Reading a nanobody interface on a DUF559 domain protein

Let's begin with the target, a DUF559 domain-containing protein from Dysgonomonas; the chain used here may be only one domain of it. The target sequence is: MKLSGNIERKVLYSELHKKLKEVDRFTMPEVPFSHFLPTKRKFRADFLMPVLKIIIEVNGGQFTGGRHTRGGDGYENDLVKINLAQIHGYKVLQFTYQMLKRGEHLKVLQMINNTTSSCVKL

The binder is a nanobody, and its residues are numbered straight along the chain, not by an antibody scheme. The starting design is: EVQLVESGGGLVQPGGSLRLSCAASGRTFSDYFMAWFRQAPGQEREFVAGITPRGDVTLYADSVRGRFTNSRDNSKNTLYLQMNSLRAEDTAVYYCAASKRTSGSGYSGQGGFTYWGQGTLVTVSS

In silico complex, binder last:
């Protein structure tokens, strides 16, 4: 049985959350930037891995009705969001839903674990 | 398991300051993500501030950012909330909370925290 696109995306998002918590057990979904960065911008992280200082973004919404109604402004807002996070010492990792289906995030998370295991346990 | 006891609440004038403490007993305080929540009468309990086990990342609700400072001293098993520039809308019972992991929407809601203190009342009034 093939899941609908919307349902499949919710499943992939939930499974990503579970995998992220295996790496940083304090991973939090949908965190406003204003809660952990000095900004008044209304950006929201799809996931915050606060111990590792990593923000996870799932960019599947770029082709939803809400994303395309922003035109080029949506792209520039994404750049502002990424730059703001990185200038404050957060790494930003981005995945599409197709990348999640292929498991590309698992390879990235394994690399994170290998690095942290050799230096500082998280 | 851990037991949490808040202190430092009281009556204060608008613009004043208070420092809340949360003493933790039990094992391994340094393993916990710690948070402050508050609840005004007739309102849902709301997130105020959070802090990672090592204290290197702090999170603040928009309503308190810039006025409150959340910190911890792992050698004393104590969590602190320094509250400056207090306003009448800060009047609430303040709770200390702890979790070894977050769940679902846990950091902004109370469901992600396993251990809670009994609360300390802060009243901001002329």
């Amino acid at each position: 049985m093939k899941l609908s696109g919307n349902i499949e995306r919710k499943v992939l998002y939930s499974e990503l959350h579970k995998k992220l918590k295996e790496v940083d057990r304090f991973t939090m979904p949908e965190v406003p930037f204003s809660h952990f960065l000095p900004t008044k911008r209304k950006f929201r992280a799809d996931f915050l891995m606060p111990v590792l200082k990593i923000i996870i973004e799932v960019n599947g919404g770029q082709f939803t009705g809400g994303r395309h109604t922003r035109g080029g402004d949506g792209y520039e807002n994404d750049l502002v969001k990424i730059n703001l996070a990185q200038i404050h010492g957060y790494k930003v990792l981005q995945f599409t839903y197709q990348m999640l289906k292929r498991g590309e995030h698992l390879k990235v998370l394994q690399m994170i674990n290998n690095t942290t295991s050799s230096c500082v346990k998280l | 398991e851990v037991q949490l006891v808040e202190s430092g609440g009281g009556l204060v004038q608008p613009g004043g300051s208070l420092r809340l403490s949360c003493a933790a007993s039990g094992r391994t305080f340094s393993d916990y993500f710690m948070a402050w929540f508050r609840q005004a009468p007739g309102q849902e309990r709301e997130f105020v501030a959070g802090i990672t086990p090592r204290g290197d990342v702090t999170l603040y609700a928009d309503s308190v950012r810039g006025r409150f400072t959340n910190s911890r001293d792992n050698s004393k098993n104590t969590l602190y909330l320094q509250m400056n520039s207090l306003r009448a809308e800060d009047t609430a019972v303040y709770y200390c909370a702890a979790s070894k992991r977050t769940s679902g929407s846990g950091y902004s809601g109370q469901g992600g925290f396993t251990y809670w203190g009994q609360g300390t009342l802060v009243t901001v009034s002329s």

How does it sit? CDR1 and CDR3 meet the target's loop at Arg25 and Phe26 and the strand residue Met28. The backbones of the binder's Asp31 and Lys100 each hydrogen-bond to Arg25, while Phe33 packs against Phe26 and Met28. Thr102 adds hydrogen bonds and packing there, with Arg101 close to the target's Lys21, positive beside positive. Tyr107 packs on Met28, Val31 and His35 and hydrogen-bonds to His35. CDR2 lies across another patch: Thr52 and Val57 on Pro50, Val57 also on Lys53, Pro53 on Phe26, and Leu59 on Met28 and Phe36. Framework residues Tyr60, Asp62 and Arg65 hydrogen-bond around the target's Ser34 and His35.

Every structure and every verdict below is a model's computed opinion of the interface; nothing here was measured at the bench. Whether any of these designs truly binds is unknown.

1. Take D31Y+T58F. In the parent, here the starting design, the backbone of Asp31 in CDR1 hydrogen-bonds to the target's Arg25, and Thr58 in CDR2 makes only light contact with His35 and Phe36. I'm tempted to drop this variant from the panel. Would that mean missing a better predicted binder? No, drop it; predicted binding declines, and the parent stands. The model can't place either new side chain with confidence. Perhaps losing the acid beside a positive arginine matters, but two substitutions came together, so neither can be blamed alone.

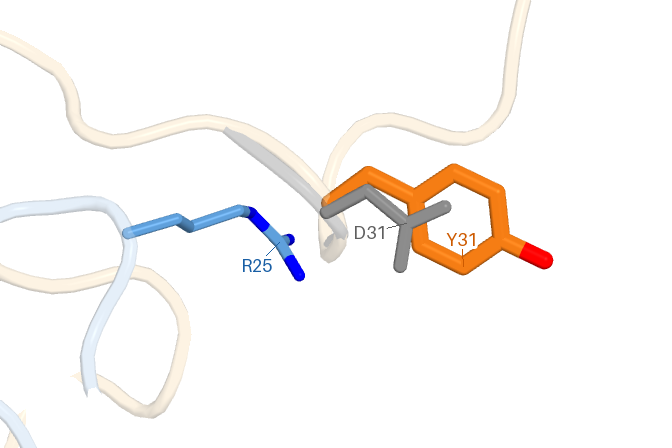
D31Y in close-up, with the old side chain in gray, the new one in orange and the target's Arg25 in blue. These views use one predicted model apiece and draw its polar contacts as dashes; some don't hold up in repeat predictions, and the text doesn't count them.

2. Now K100Y, in CDR3. The parent's Lys100 reaches the target's Arg25 through a backbone hydrogen bond, and its side chain is positive, like Arg25's. True or false: relative to the parent, this substitution would favor predicted binding? True, it is predicted to bind better, and this variant becomes the parent. The backbone hydrogen bond persists, and Tyr100 now also packs against Arg25. Elsewhere, the binder's Leu59 picks up packing on His35. A likely reason is that an aromatic ring sits more comfortably against an arginine than another positive charge does.

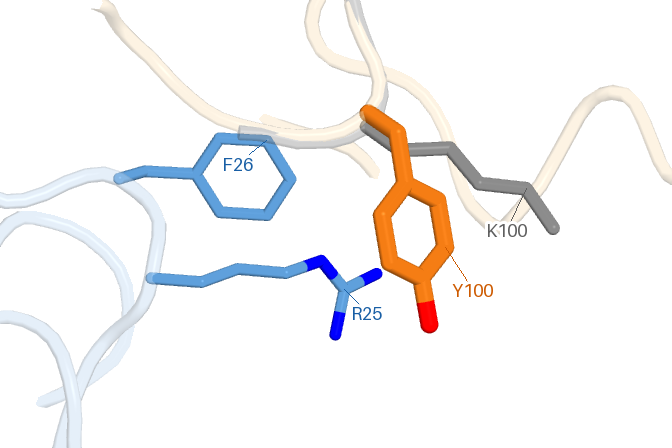
K100Y in close-up, with the target's Arg25 and Phe26.

3. Stay in CDR3 for S103L+Y107P. Ser103 lies loosely near the target's His17 and Lys21. Tyr107 does more: it packs on Met28, Val31 and His35, and hydrogen-bonds to His35. Does the pair compromise predicted binding? Yes, severely, and the parent is unchanged. Neither Leu103 nor Pro107 gets a trustworthy position in the model. Proline has no aromatic ring and no side-chain hydrogen bond to offer His35, which may explain much of the loss, though the pair doesn't separate it from S103L.

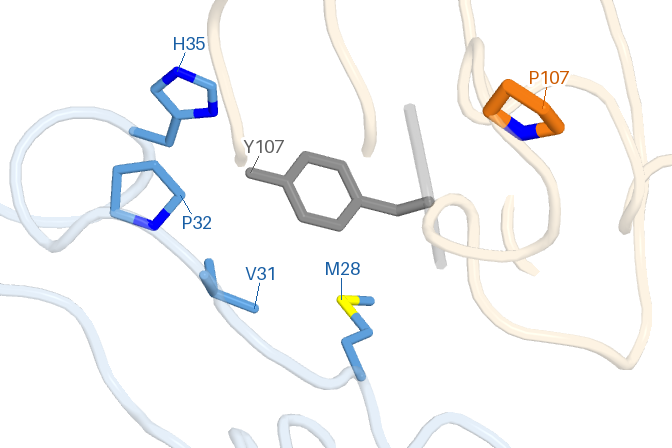
Y107P in close-up, with the target's Met28, Val31, Pro32 and His35.

4. What about V57Y, in CDR2? In the current parent, Val57 packs against the target's Lys53. Is the variant predicted to bind the target more strongly? No, it appears to bind far more weakly, so the parent carries on. The model has no settled placement for Tyr57. This substitution was made alone, so the predicted loss belongs to it. The likely trouble is size: tyrosine is much bulkier than valine, and this spot may not have room.

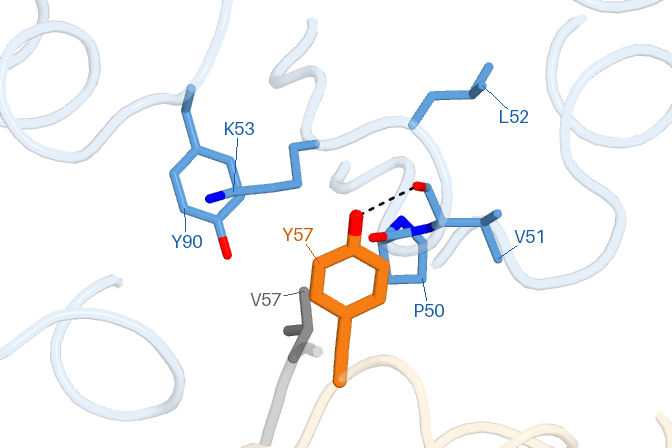
V57Y in close-up, with the target's Pro50, Val51, Leu52, Lys53 and Tyr90.

5. Return to position 100 with Y100M. The parent's Tyr100 both packs on the target's Arg25 and holds it with a backbone hydrogen bond. Would methionine help or hurt the predicted interaction? Hurt, plainly, and tyrosine stays. The backbone hydrogen bond to Arg25 survives, but the packing is gone. So the backbone contact alone doesn't account for the parent's predicted advantage. Methionine is nonpolar but not aromatic, which suggests that the ring is what Arg25 favors.

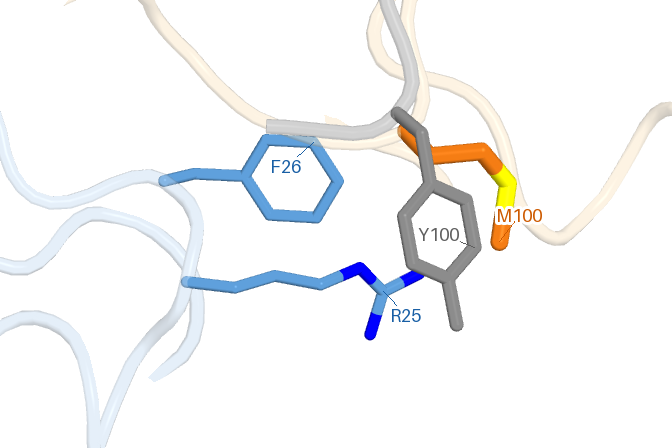
Y100M in close-up, with the target's Arg25 and Phe26.

6. Two CDR2 residues change in T52R+L59V. Thr52 packs on the target's Pro50, and Leu59 packs on Met28, His35 and Phe36. Does the pair weaken or strengthen predicted binding? It weakens it by a wide margin, and the parent keeps its place. Neither Arg52 nor Val59 is positioned with any certainty. One inference is that a large charged side chain suits Pro50 poorly, while valine is smaller than leucine and fills less space. How the loss divides between them, this variant can't say.

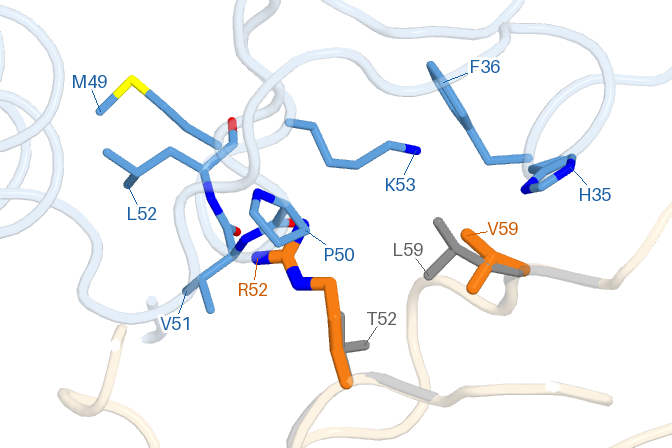
T52R and L59V in close-up, with the target's His35, Phe36, Met49, Pro50, Val51, Leu52 and Lys53.

7. Consider G104R, in CDR3. Gly104 has no side chain and only grazes the target's His17, Lys21 and Pro29. I'm tempted to drop this variant from the panel. Would I be missing a better predicted binder? No, drop it; predicted binding falls sharply and the parent remains. Curiously, Arg104 makes the same light contacts with the same three residues, so the contacts don't explain the result. A long, positive side chain near the positive Lys21 is a plausible culprit, but only that.

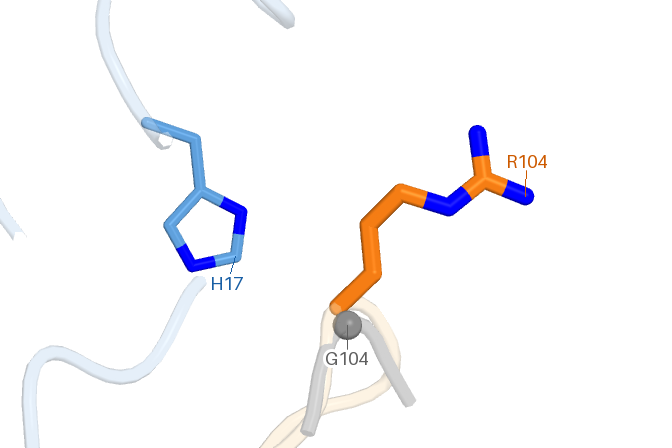
G104R in close-up, with the target's His17.

8. Next, P53R+R101K. Pro53, in CDR2, packs on the target's Phe26, and Arg101, in CDR3, packs on Arg25. True or false: relative to the parent, this pair would favor predicted binding? False; it would strongly disfavor it, and the parent holds. Both new side chains are left without a dependable position. R101K keeps the positive charge, whereas P53R puts a charge where a compact, nonpolar residue met an aromatic one. That makes P53R the more natural suspect, though the variant doesn't prove it.

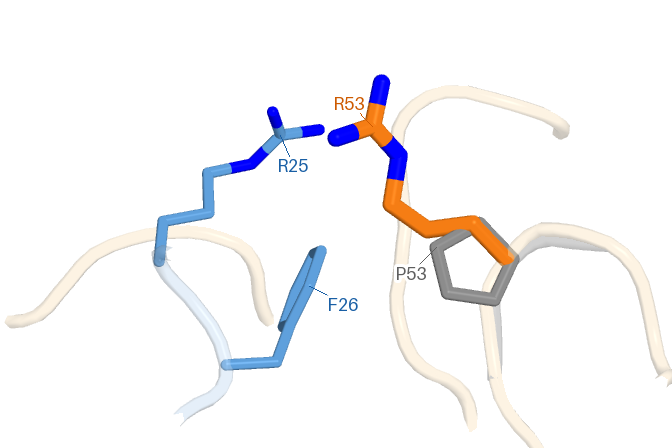
P53R in close-up, with the target's Arg25 and Phe26.

9. Here is L59G+G104S. Leu59 packs on the target's Met28, His35 and Phe36; Gly104 touches His17, Lys21 and Pro29 only lightly. Tell me, does this pair compromise predicted binding? Yes, heavily, and the parent is kept. The model is unsure where either new residue goes. Glycine has no side chain with which to replace leucine's packing, and that probably costs a good deal. Still, G104S came along with it, and its share is unknown.

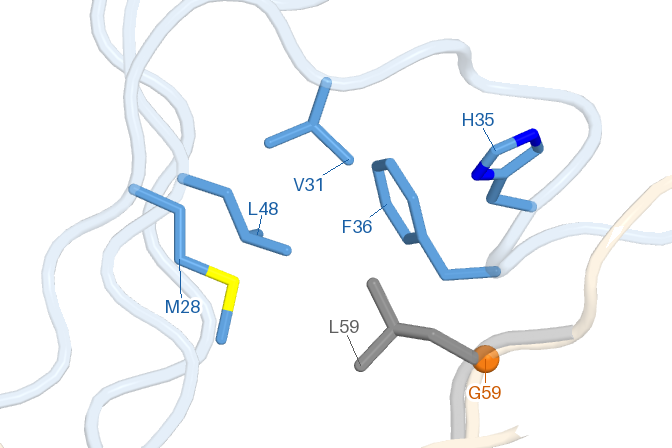
L59G in close-up, with the target's Met28, Val31, His35, Phe36 and Leu48.

10. Glutamine arrives twice in P53Q+Y100Q. Pro53 packs on the target's Phe26, while Tyr100 packs on Arg25 and hydrogen-bonds to it through its backbone. Is this variant predicted to bind the target more strongly? No, it appears to bind much more weakly, and the parent survives. Neither glutamine has a reliable modelled position. Glutamine is polar and has no ring, so it is a poor stand-in for the packing at either site. The two effects remain tangled.

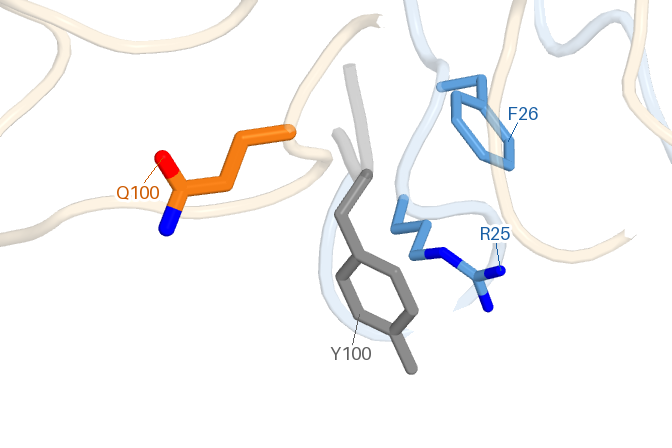
Y100Q in close-up, with the target's Arg25 and Phe26.

11. Look at D31E+D56G. The backbone of Asp31, in CDR1, hydrogen-bonds to the target's Arg25. Asp56, in CDR2, has no lasting contact with the target. Would the pair help or hurt the predicted interaction? Help; this variant is predicted to bind better and becomes the parent. Glu31 keeps both the backbone hydrogen bond and the negative charge near Arg25, and Gly56 brushes Lys53. These contacts hardly account for the gain, and we can't tell which substitution earned it.

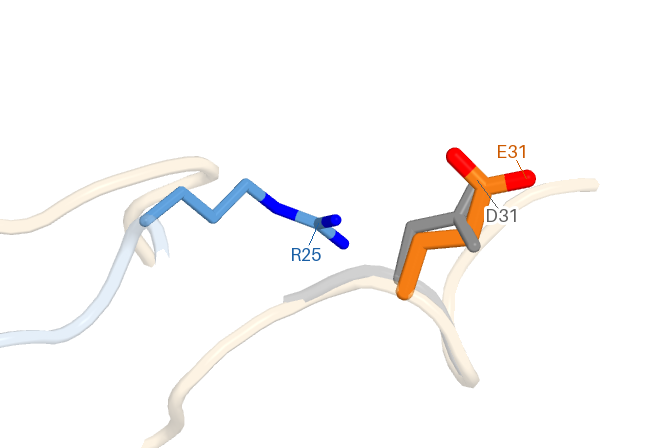
D31E in close-up, with the target's Arg25.

12. Neighbors in CDR3 change in T102N+S103V. Thr102 is busy: its backbone hydrogen-bonds to the target's Lys21 and Arg25, its side chain hydrogen-bonds to the backbone of Thr27, and it packs on Phe26 and Met28. Ser103 only skims Lys21. Does the pair weaken or strengthen predicted binding? It weakens it, and the parent stays. Asn102 keeps just a hydrogen bond to Lys21. Val103 gains packing on Met28, but Leu59 loses its packing on His35. Perhaps polar asparagine suits Phe26 and Met28 badly, though S103V may share the blame.

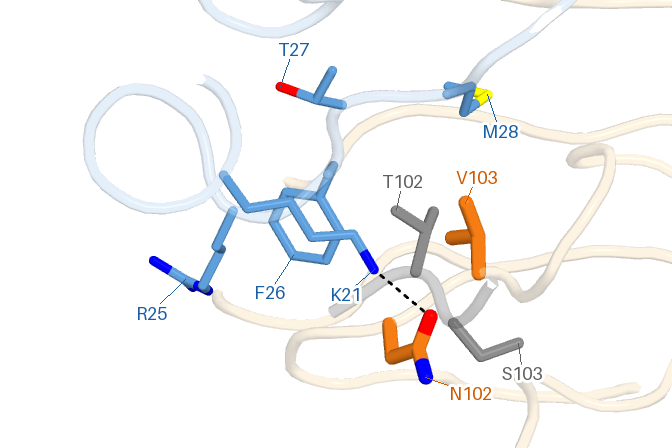
T102N and S103V in close-up, with the target's Lys21, Arg25, Phe26, Thr27 and Met28.

13. Same position, different residue: T102L, alone. The parent's Thr102 still has all those hydrogen bonds to Lys21, Arg25 and Thr27, plus its packing on the target's Phe26 and Met28. I'm tempted to drop this one from the panel. Would that mean missing a better predicted binder? Yes, keep it; it is predicted to bind better, and it becomes the parent. Leu102 shows none of the hydrogen bonds, only the packing on Phe26 and Met28. The inference is that a larger, nonpolar side chain suits those two residues well enough to outweigh the loss.

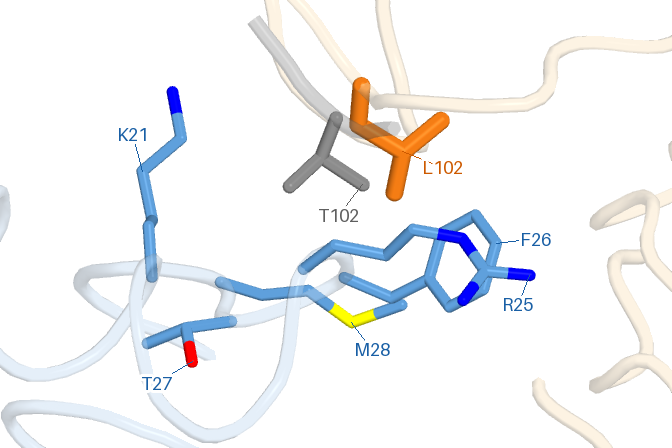
T102L in close-up, with the target's Lys21, Arg25, Phe26, Thr27 and Met28.

14. Back to CDR2 with L59T, a single substitution. Leu59 packs on the target's Met28, His35 and Phe36. True or false: relative to the parent, threonine here would favor predicted binding? False; it would disfavor it strongly, and leucine stays in the parent. Thr59 can't be placed with confidence. Because nothing else changed, the predicted loss can be assigned to this position. Threonine is smaller and more polar than leucine, a likely handicap against Met28 and Phe36.

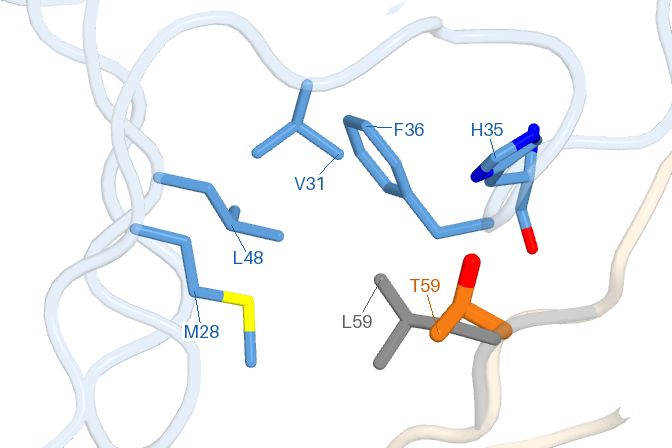
L59T in close-up, with the target's Met28, Val31, His35, Phe36 and Leu48.

15. Try E31R+Y107P. The backbone of Glu31 hydrogen-bonds to the target's Arg25; Tyr107 packs on Met28, Val31 and His35 and hydrogen-bonds to His35. Does this variant compromise predicted binding? Yes, drastically, so the parent is untouched. Neither Arg31 nor Pro107 keeps a steady contact with the target. Val57 also loses its packing on Tyr90, and Leu59 its packing on His35. Placing a positive charge near Arg25 and removing the tyrosine ring both look unfavorable, but their shares can't be separated.

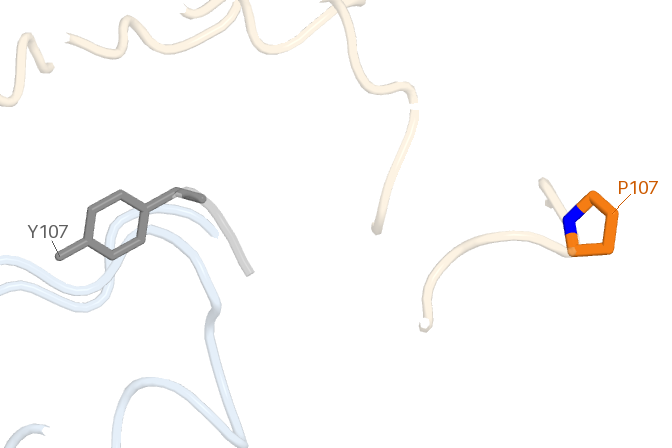
Y107P in close-up, with the old binder laid onto the new pose; no target residue is close enough to be drawn.

16. CDR1 changes twice in E31D+F33I. Glu31 offers Arg25 its backbone hydrogen bond, and Phe33 packs on the target's Phe26 and Met28. Is the variant predicted to bind the target more strongly? No, it appears to bind far more weakly, and the parent stands. Asp31 keeps the hydrogen bond to Arg25. Ile33 still packs on Phe26 but no longer on Met28, and Val57 loses Tyr90. Isoleucine lacks phenylalanine's broad aromatic ring, a plausible cause, though E31D may contribute.

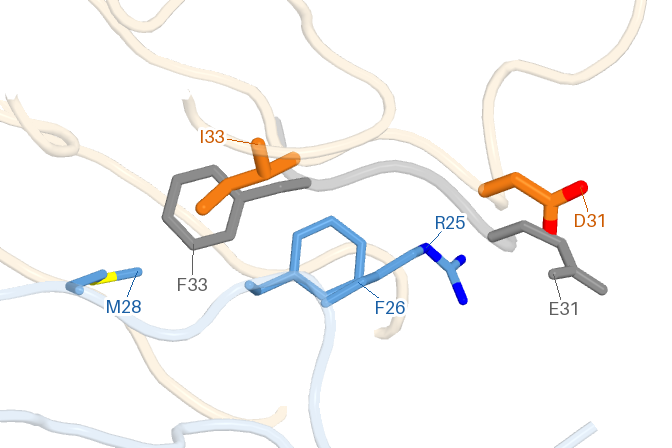
E31D and F33I in close-up, with the target's Arg25, Phe26 and Met28.

17. Now Y107N, by itself. Tyr107, in CDR3, packs on the target's Met28, Val31 and His35, with a hydrogen bond to His35. Would asparagine help or hurt the predicted interaction? Hurt, and badly; the parent keeps its tyrosine. Asn107 only brushes Pro29. Leu102 gains a hydrogen bond between its backbone and that of Arg25, yet this is no rescue. Asparagine is smaller, polar and not aromatic, so it probably can't replace tyrosine's packing on Met28 and Val31.

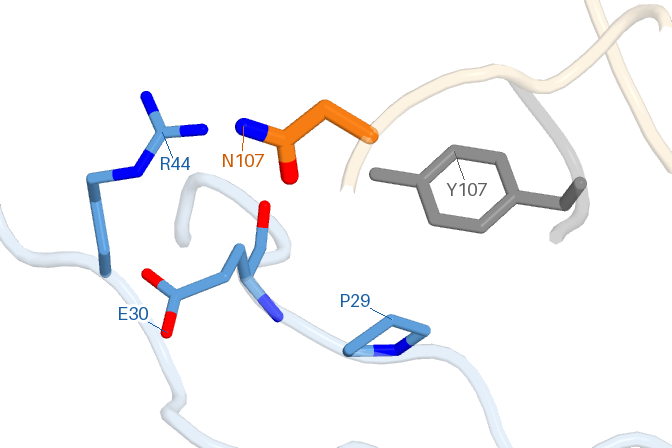
Y107N in close-up, with the old binder laid onto the new pose and the target's Pro29, Glu30 and Arg44.

18. Finally, Y100F+R101K. Tyr100 packs on the target's Arg25 and hydrogen-bonds to it through its backbone, while Arg101 lies lightly against Arg25 and Phe26. Does this pair weaken or strengthen predicted binding? Neither; it's about level, and the parent is retained. Phe100 keeps both the packing and the backbone hydrogen bond, and Lys101 packs on Arg25. The ring remains at 100 and the positive charge at 101, which fits a steady prediction.

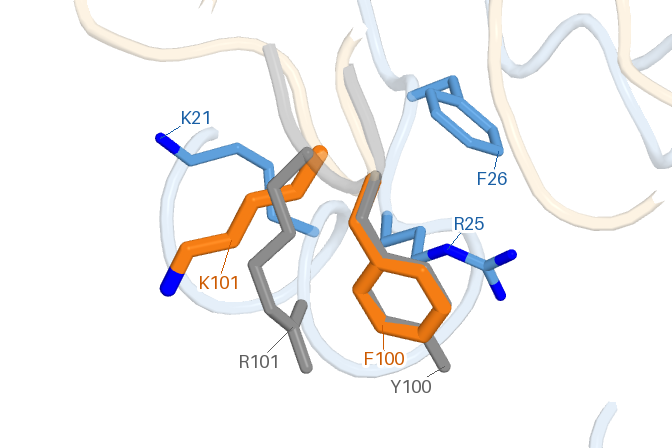
Y100F and R101K in close-up, with the target's Lys21, Arg25 and Phe26.

So the best design overall is the parent left standing, the start plus K100Y, D31E, D56G and T102L. It is predicted to bind far better than the start, with a confidently modelled interface. Its sequence is: EVQLVESGGGLVQPGGSLRLSCAASGRTFSEYFMAWFRQAPGQEREFVAGITPRGGVTLYADSVRGRFTNSRDNSKNTLYLQMNSLRAEDTAVYYCAASYRLSGSGYSGQGGFTYWGQGTLVTVSS

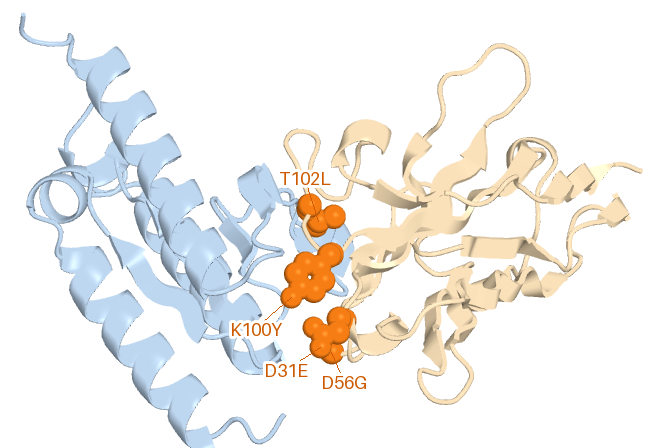
The whole final complex, with the target in pale blue, the binder in pale orange and the side chains that differ from the start as orange spheres.

What, then, does this target want from a binder? The predictions favor nonpolar and aromatic side chains over its Phe26, Met28 and Phe36, and an aromatic ring beside Arg25.

The clearest lessons come from substitutions made alone. Position 107 wants tyrosine: asparagine is predicted to do far worse, and both variants with proline fare as badly. Position 59 wants leucine: threonine alone brings a large predicted loss, and valine and glycine do no better in company. Position 57 favors compact valine over tyrosine. Position 102 favors leucine over threonine, even at the price of hydrogen bonds. At position 100, tyrosine is predicted to beat both lysine and methionine, and phenylalanine seems an acceptable substitute. Position 104 is best left as glycine, since arginine is strongly disfavored.

Other lessons need more caution, because the substitutions came in pairs. Keep phenylalanine at 33, proline at 53 and threonine at 52; every variant that changed them is predicted to lose heavily. At 53 the case is a little firmer, since R101K, its partner in one variant, sits harmlessly beside Y100F in another. An acid at 31 looks sensible near Arg25, but whether glutamate really improves on aspartate, or glycine at 56 brought the gain, is unresolved.

What to avoid? The predictions argue against added positive charge near Arg25 and Lys21, against small or polar replacements where leucine and tyrosine pack, and against extra bulk at position 57. And don't simply count hydrogen bonds: T102L shows fewer of them, yet is predicted to bind better.